# Substitutions in a nanobody against a Bacteroides DUF3876 domain-containing protein

Target sequence: MKANRRFPVRNICGSWKSNLHSPPVQVFHDGRNFCLAIIYHPDTVIVNKIQQTGRGVSVDLFGEILLGYDEEKDILYLSTEGEYVRTDEL

Starting nanobody, numbered sequentially like the target: QVQLVESGGGLVQPGGSLRLSCAASRSTLPIVLMGWYRQAPGKERESVASHFGKGYTYYADSVKGRFTISRDNAKNTVYLQMNSLKPEDTAVYYCTTLELRASDLSWGQGTQVTVSS

Predicted starting complex, target first:
């Protein structure tokens, strides 16, 4: 499994669902920042800005979550949640 | 391009209520997110509340328990019920949407909410 820790964050904008039991994720740009929303439960959605540093792409939710992206397979990785596939489901 | 029309802003006393509405038109794809941002004078724009498809909702900590976001999917319309309003809620409120596969939010023109004694 080869995921790049450095990638253009615009490339991961979209809706993502886990192949396991992790919460679904939405990535979007709000005019100033790229944001990640993670949907833990119907009443519990957490949103924060995606950070890009010299060490890679991350988001701070309950601690730093590192993001990886496999451009060839279009697979998103979150360090605490595993791998995600892009989805068109609403 | 999605067009967003906000309404329901105005002047209210502290403790009062307002209901904002925003109708989305000219969308060509399903809308996966509808939400509200606000910007007070001299401050950066901030997310207030967002409604994701299946009824999942996000609220900023400052409005939890006082504001309720809801959505009428048949009308592509999002609502923000604002209760127990405080002077700190004074801002221009912007409706936002995200179409399926879009990267960037679409933005309305904004509606002024003023909470003043």

All structures and binding effects are computed rather than measured.

## D to T at position 104, L to F at position 105

This CDR3 pair is predicted to be very harmful. In the starting design, D104 forms a salt bridge with target R10 and hydrogen-bonds to target H29, while L105 lies against target F28 and D30. Threonine cannot supply that charge, and no reliable pose emerges. The starting design remains the template, which only an improvement replaces.

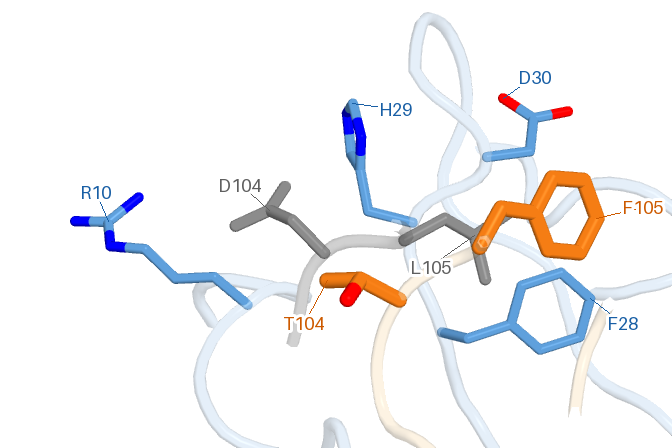
Substitutions at 104 (D to T) and 105 (L to F), with old side chains gray, new ones orange and target R10, F28, H29 and D30 blue. The close-ups each come from a single predicted structure, whose polar contacts are dashed; some don't hold up in repeat predictions, and the text doesn't count them.

## Y to T at position 58, D to G at position 104

The modelled interaction gets much weaker, with no dependable pose. In CDR2, Y58 covers the target's strand residues V45 and V47. That ring and the charge at 104 disappear together, so their effects cannot be separated.

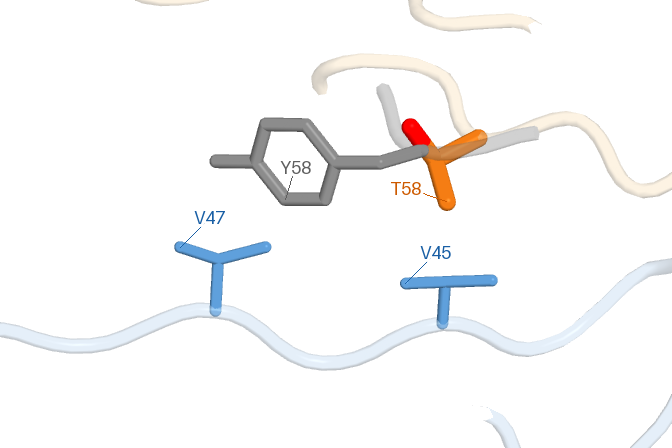
Y to T at position 58, beside target V45 and V47.

## Y to F at position 56, L to F at position 105

These substitutions are expected to hurt badly, and the nanobody's placement becomes uncertain. CDR2 residue Y56, which rests on target I39, H41 and P42, loses its hydroxyl, while position 105 gains bulk.

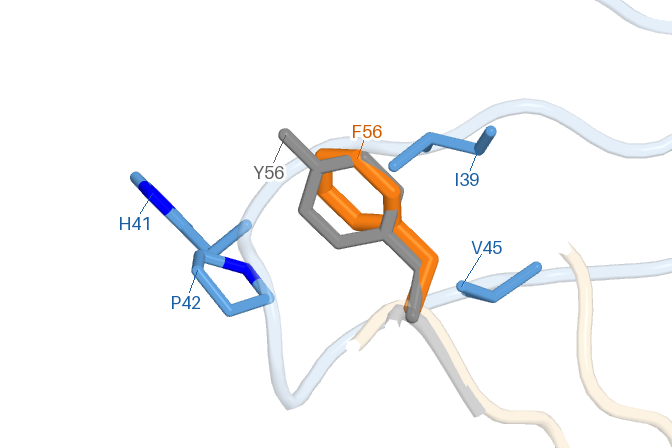
Y to F at position 56, overlaid on the earlier pose near target I39, H41 and P42.

## V to T at position 32, T to L at position 57

The pair is predicted to be helpful. In CDR1, V32 only grazes target Q26, whereas the similarly sized T32 hydrogen-bonds to it. In CDR2, position 57 goes from marginal contact to a backbone hydrogen bond with target P42. Either could explain the gain, and this variant becomes the template.

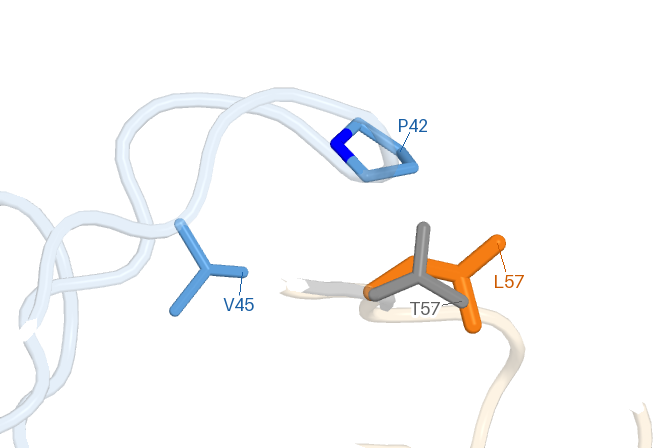
T to L at position 57, beside target P42 and V45.

## K to Y at position 54, D to W at position 104

A much weaker interaction is predicted. In CDR2, Y54 still touches target L90 but lacks the lysine's hydrogen bond to its backbone. W104 leans on target H29 and G31, apparently a poor exchange for the aspartate's salt bridge and hydrogen bond.

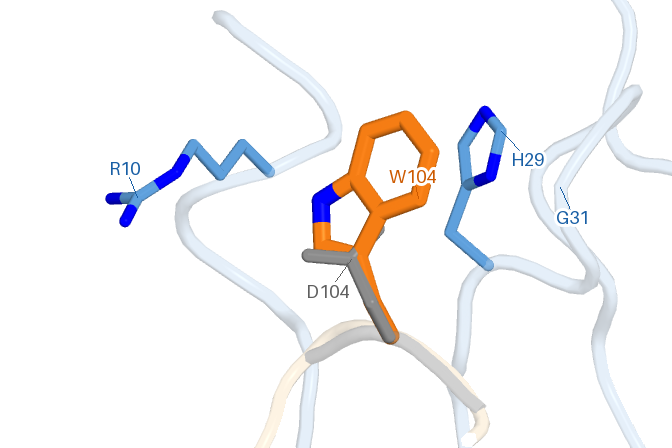
D to W at position 104, with target R10, H29 and G31.

## F to Y at position 52, Y to F at position 56

Moving a hydroxyl within CDR2 is predicted to be highly damaging. Y52 keeps target A37 and V45 and adds Q26, F56 keeps target I39 and P42, and the nanobody's K54 stops packing against target L90. These modest shifts do not explain so large a loss.

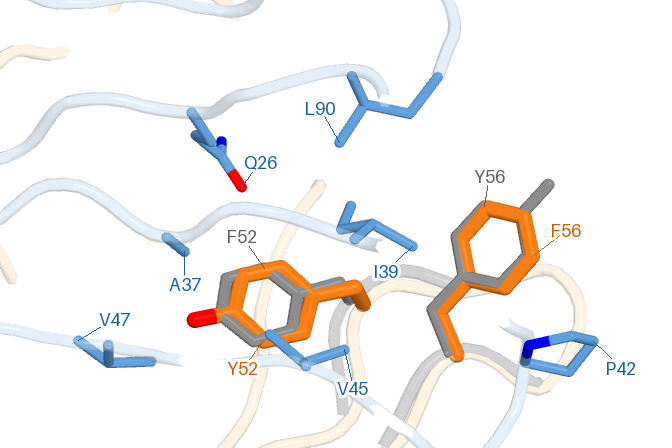
Substitutions at 52 (F to Y) and 56 (Y to F), with target Q26, A37, I39, P42 and V45.

## L to T at position 57, L to T at position 100

This combination is predicted to be advantageous and becomes the template, carrying T32 forward. The restored T57 keeps the backbone bond to target P42, so that bond does not need leucine. In CDR3, T100 touches target D88 as leucine did, and a small polar residue may better suit this acidic neighbor. Packing against target L90 passes from the nanobody's K54 to its F52.

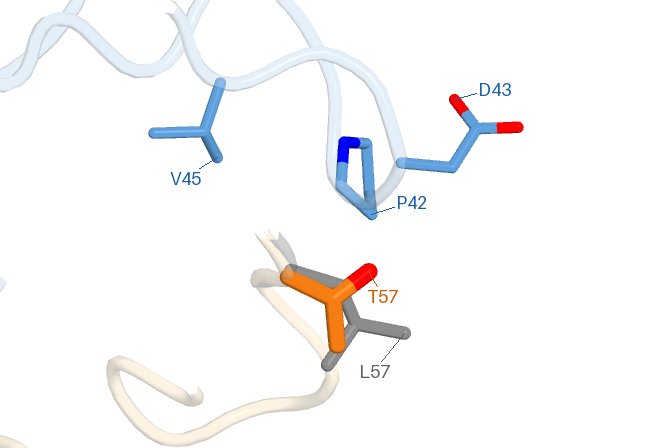
L to T at position 57, near target P42, D43 and V45.

## T to I at position 57, Y to F at position 58

The pair is predicted to be harmless but no improvement, so the template stays. I57 retains the backbone bond to target P42, and the nanobody's W107 gains contact with target D30. F58 still covers target V45 and V47, suggesting that these nonpolar residues do not need the hydroxyl.

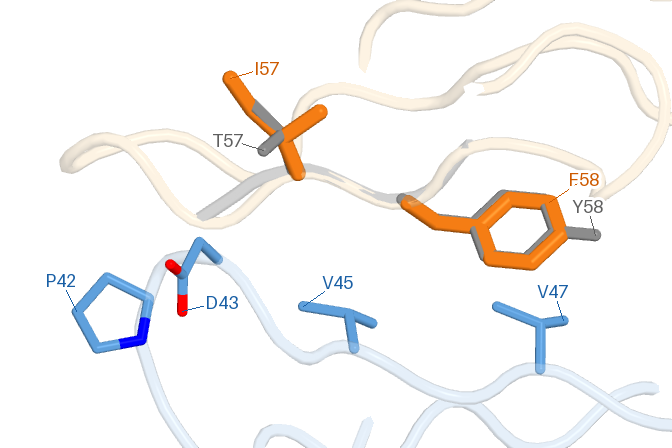
Substitutions at 57 (T to I) and 58 (Y to F), with target P42, V45 and V47.

## Y to G at position 58, L to Y at position 105

The modelled interaction weakens sharply, and the pose changes. G58 has no side chain to cover target V45 and V47. Y105 hydrogen-bonds to the backbone of target V27, giving up the leucine's packing and its backbone bond to target H29.

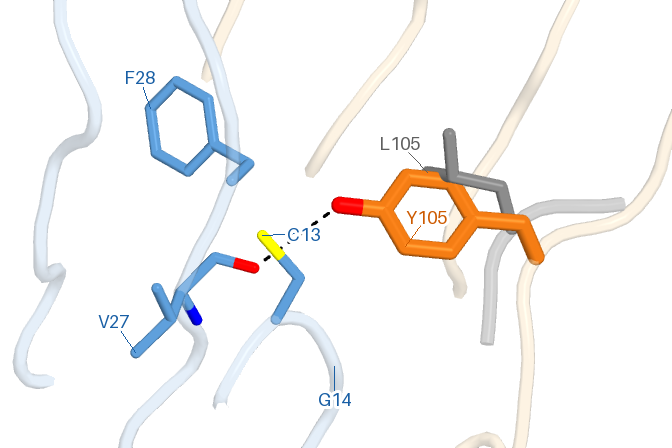
L to Y at position 105, with the old nanobody overlaid on the new pose near target V27 and F28.

## T to Q at position 32, F to T at position 52

Together these are expected to hurt severely, leaving no credible pose. In the current template, T32 only brushes the target, whereas F52 contacts target Q26, A37, V45 and L90. Losing that ring is the likelier cause.

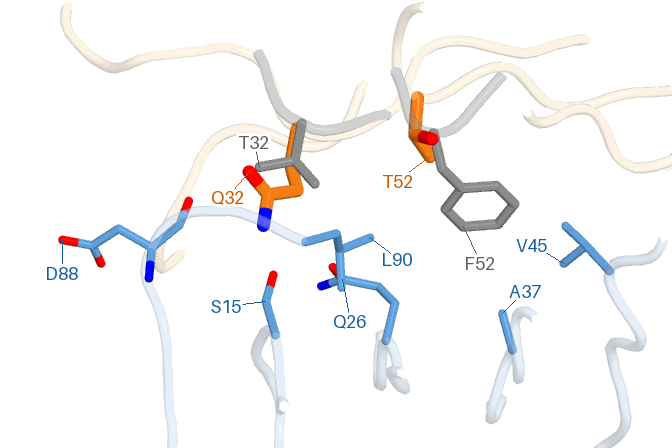
Substitutions at 32 (T to Q) and 52 (F to T), overlaid on the earlier pose near target Q26, A37, V45 and L90.

## Y to F at position 56, L to F at position 98

This variant is predicted to be strongly harmful. F56 keeps target I39 and P42 and adds H41. In CDR3, F98 stays on target F28 but trades Q26 for G14. Contacts also appear elsewhere, so the loss has no evident explanation, although every variant with F56 fares poorly.

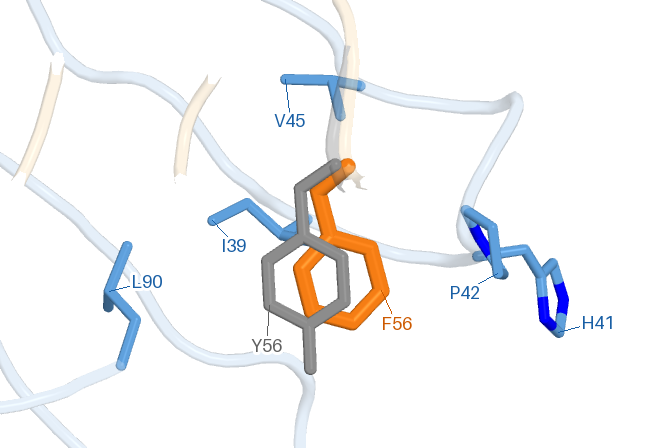
Y to F at position 56, beside target I39, H41 and P42.

## G to V at position 55, Y to L at position 56

The modelled interaction becomes far weaker. Unlike glycine, V55 packs against target D43 and V45, but L56 finds no stable contact. The nanobody's hydrogen bonds from K54 to target L90 and from T57 to target P42 vanish, suggesting a displaced CDR2.

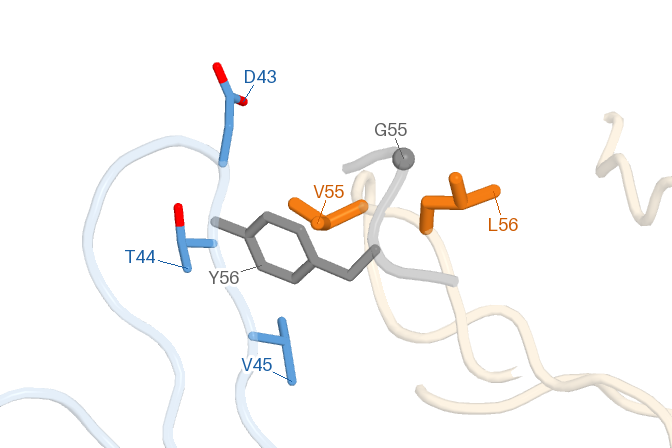
Substitutions at 55 (G to V) and 56 (Y to L), with the old nanobody overlaid on the new pose near target D43 and V45.

## Y to H at position 56, T to W at position 100

Predicted damage is large. H56 preserves contact with target I39 and P42, and W100 spreads over target T87 and D88. The nanobody's K54 gains a salt bridge with target E89, but its R101 loses the bridge to target D88, perhaps through crowding by the tryptophan.

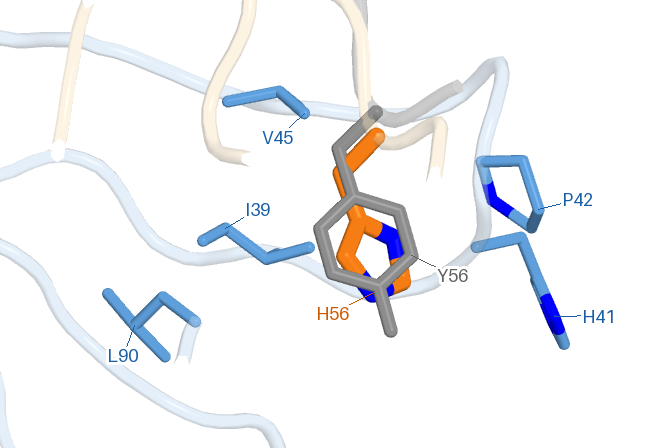
Y to H at position 56, near target I39 and P42.

## Y to L at position 58, D to K at position 104

The pair is expected to hurt greatly and yields no trustworthy pose. Leucine could in principle still cover target V45 and V47. Lysine, however, puts a positive charge where aspartate paired with target R10, making repulsion plausible.

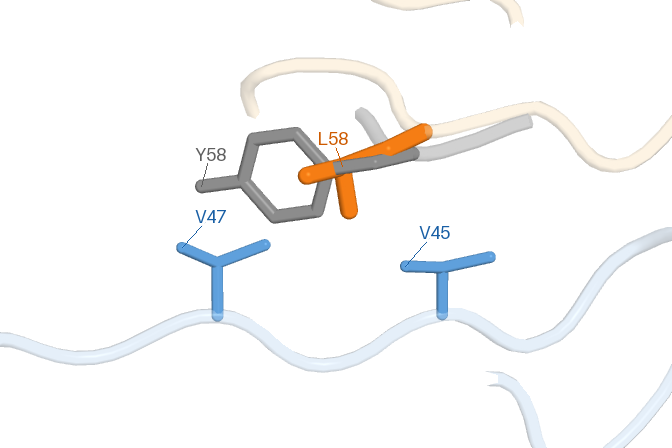
Y to L at position 58, with target V45 and V47.

## G to W at position 55, L to S at position 98

These substitutions are predicted to be very damaging, and no clear pose forms. Tryptophan may not fit where G55 skims target P42, and serine removes the nonpolar bulk that L98 sets against target Q26 and F28.

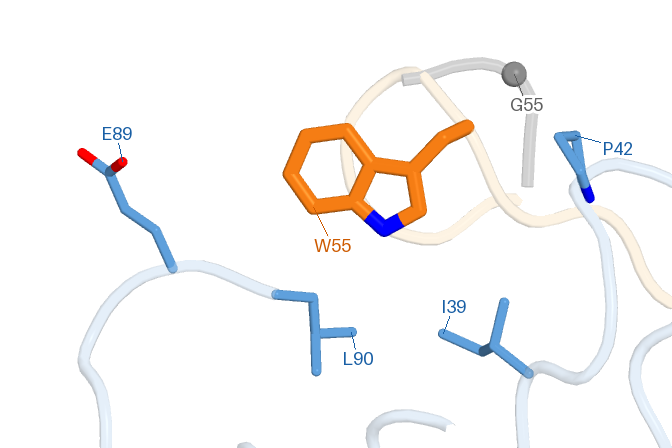
G to W at position 55, overlaid on the earlier pose near target I39, P42 and L90.

## Y to R at position 56, Y to D at position 58

Both together are predicted to be tolerated, without displacing the template. R56 contacts target I39, D43 and L90 and hydrogen-bonds to the L90 backbone, possibly offsetting the lost backbone-directed bonds of the nanobody's K54 and T57. D58 still touches target V45 and V47, so a ring is not indispensable there.

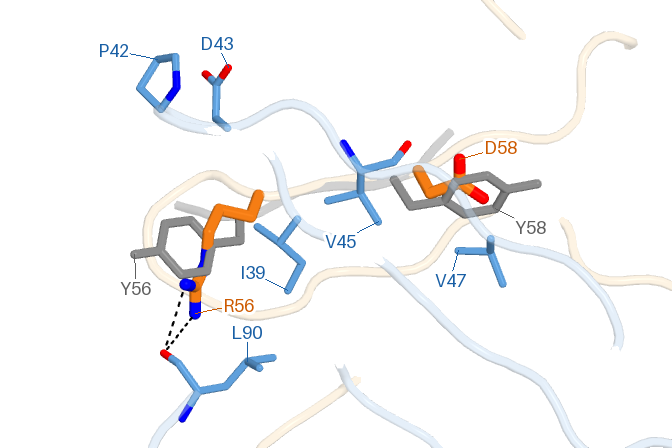
Substitutions at 56 (Y to R) and 58 (Y to D), with target I39, D43, V45, V47 and L90.

## L to I at position 33, L to I at position 105

The modelled interaction gets much weaker. I33, in CDR1, still meets target F28, and I105 keeps the leucine's packing and backbone bond. Contacts do not account for the loss, though branching nearer the backbone may fit less well around target F28.

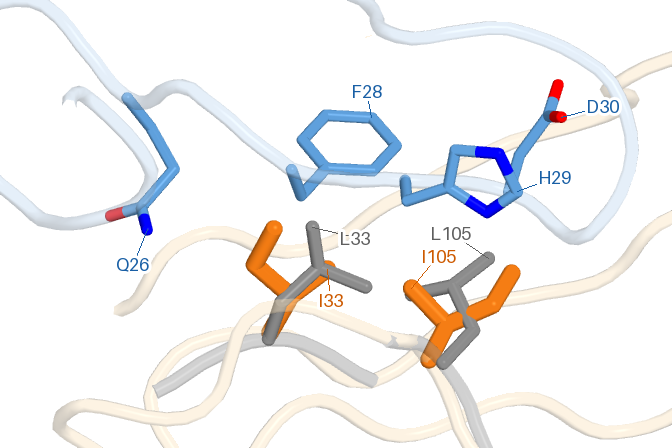
L to I at positions 33 and 105, around target F28, H29 and D30.

## Final design and target preferences

The best design carries V to T at position 32 and L to T at position 100, and is predicted to bind far better than the start, with a confidently modelled interface.

Final sequence: QVQLVESGGGLVQPGGSLRLSCAASRSTLPITLMGWYRQAPGKERESVASHFGKGYTYYADSVKGRFTISRDNAKNTVYLQMNSLKPEDTAVYYCTTLETRASDLSWGQGTQVTVSS

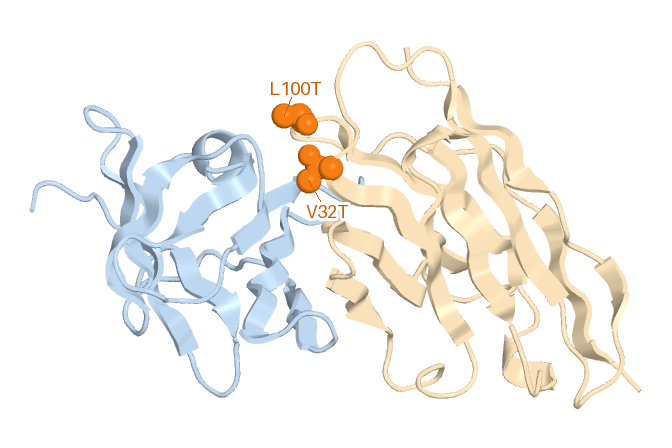
The final complex, with the target pale blue, the nanobody pale orange and side chains that differ from the start as orange spheres.

Because substitutions come in pairs, preferences at single positions are inferences. The predictions favor leucines at nanobody positions 33, 98 and 105 around target F28, with backbone bonds from S103 and L105 to target H29. They also favor complementary charges: D104 facing target R10, R101 facing target D88, and framework E44 facing target R32.

In CDR2, the predictions favor F52 over target A37 and V45, glycine at 55, and tyrosine at 56 against target I39, with arginine tolerated alongside D58. Position 57 bonds through its backbone and accepts threonine, leucine or isoleucine, while 58 accepts tyrosine, phenylalanine or, with R56, aspartate. Small polar threonines appear to suit 32 and 100. The substitutions to avoid are chiefly those replacing D104, F52 or the leucines around target F28, those adding bulk at 55 or 100, and phenylalanine, leucine or histidine at 56.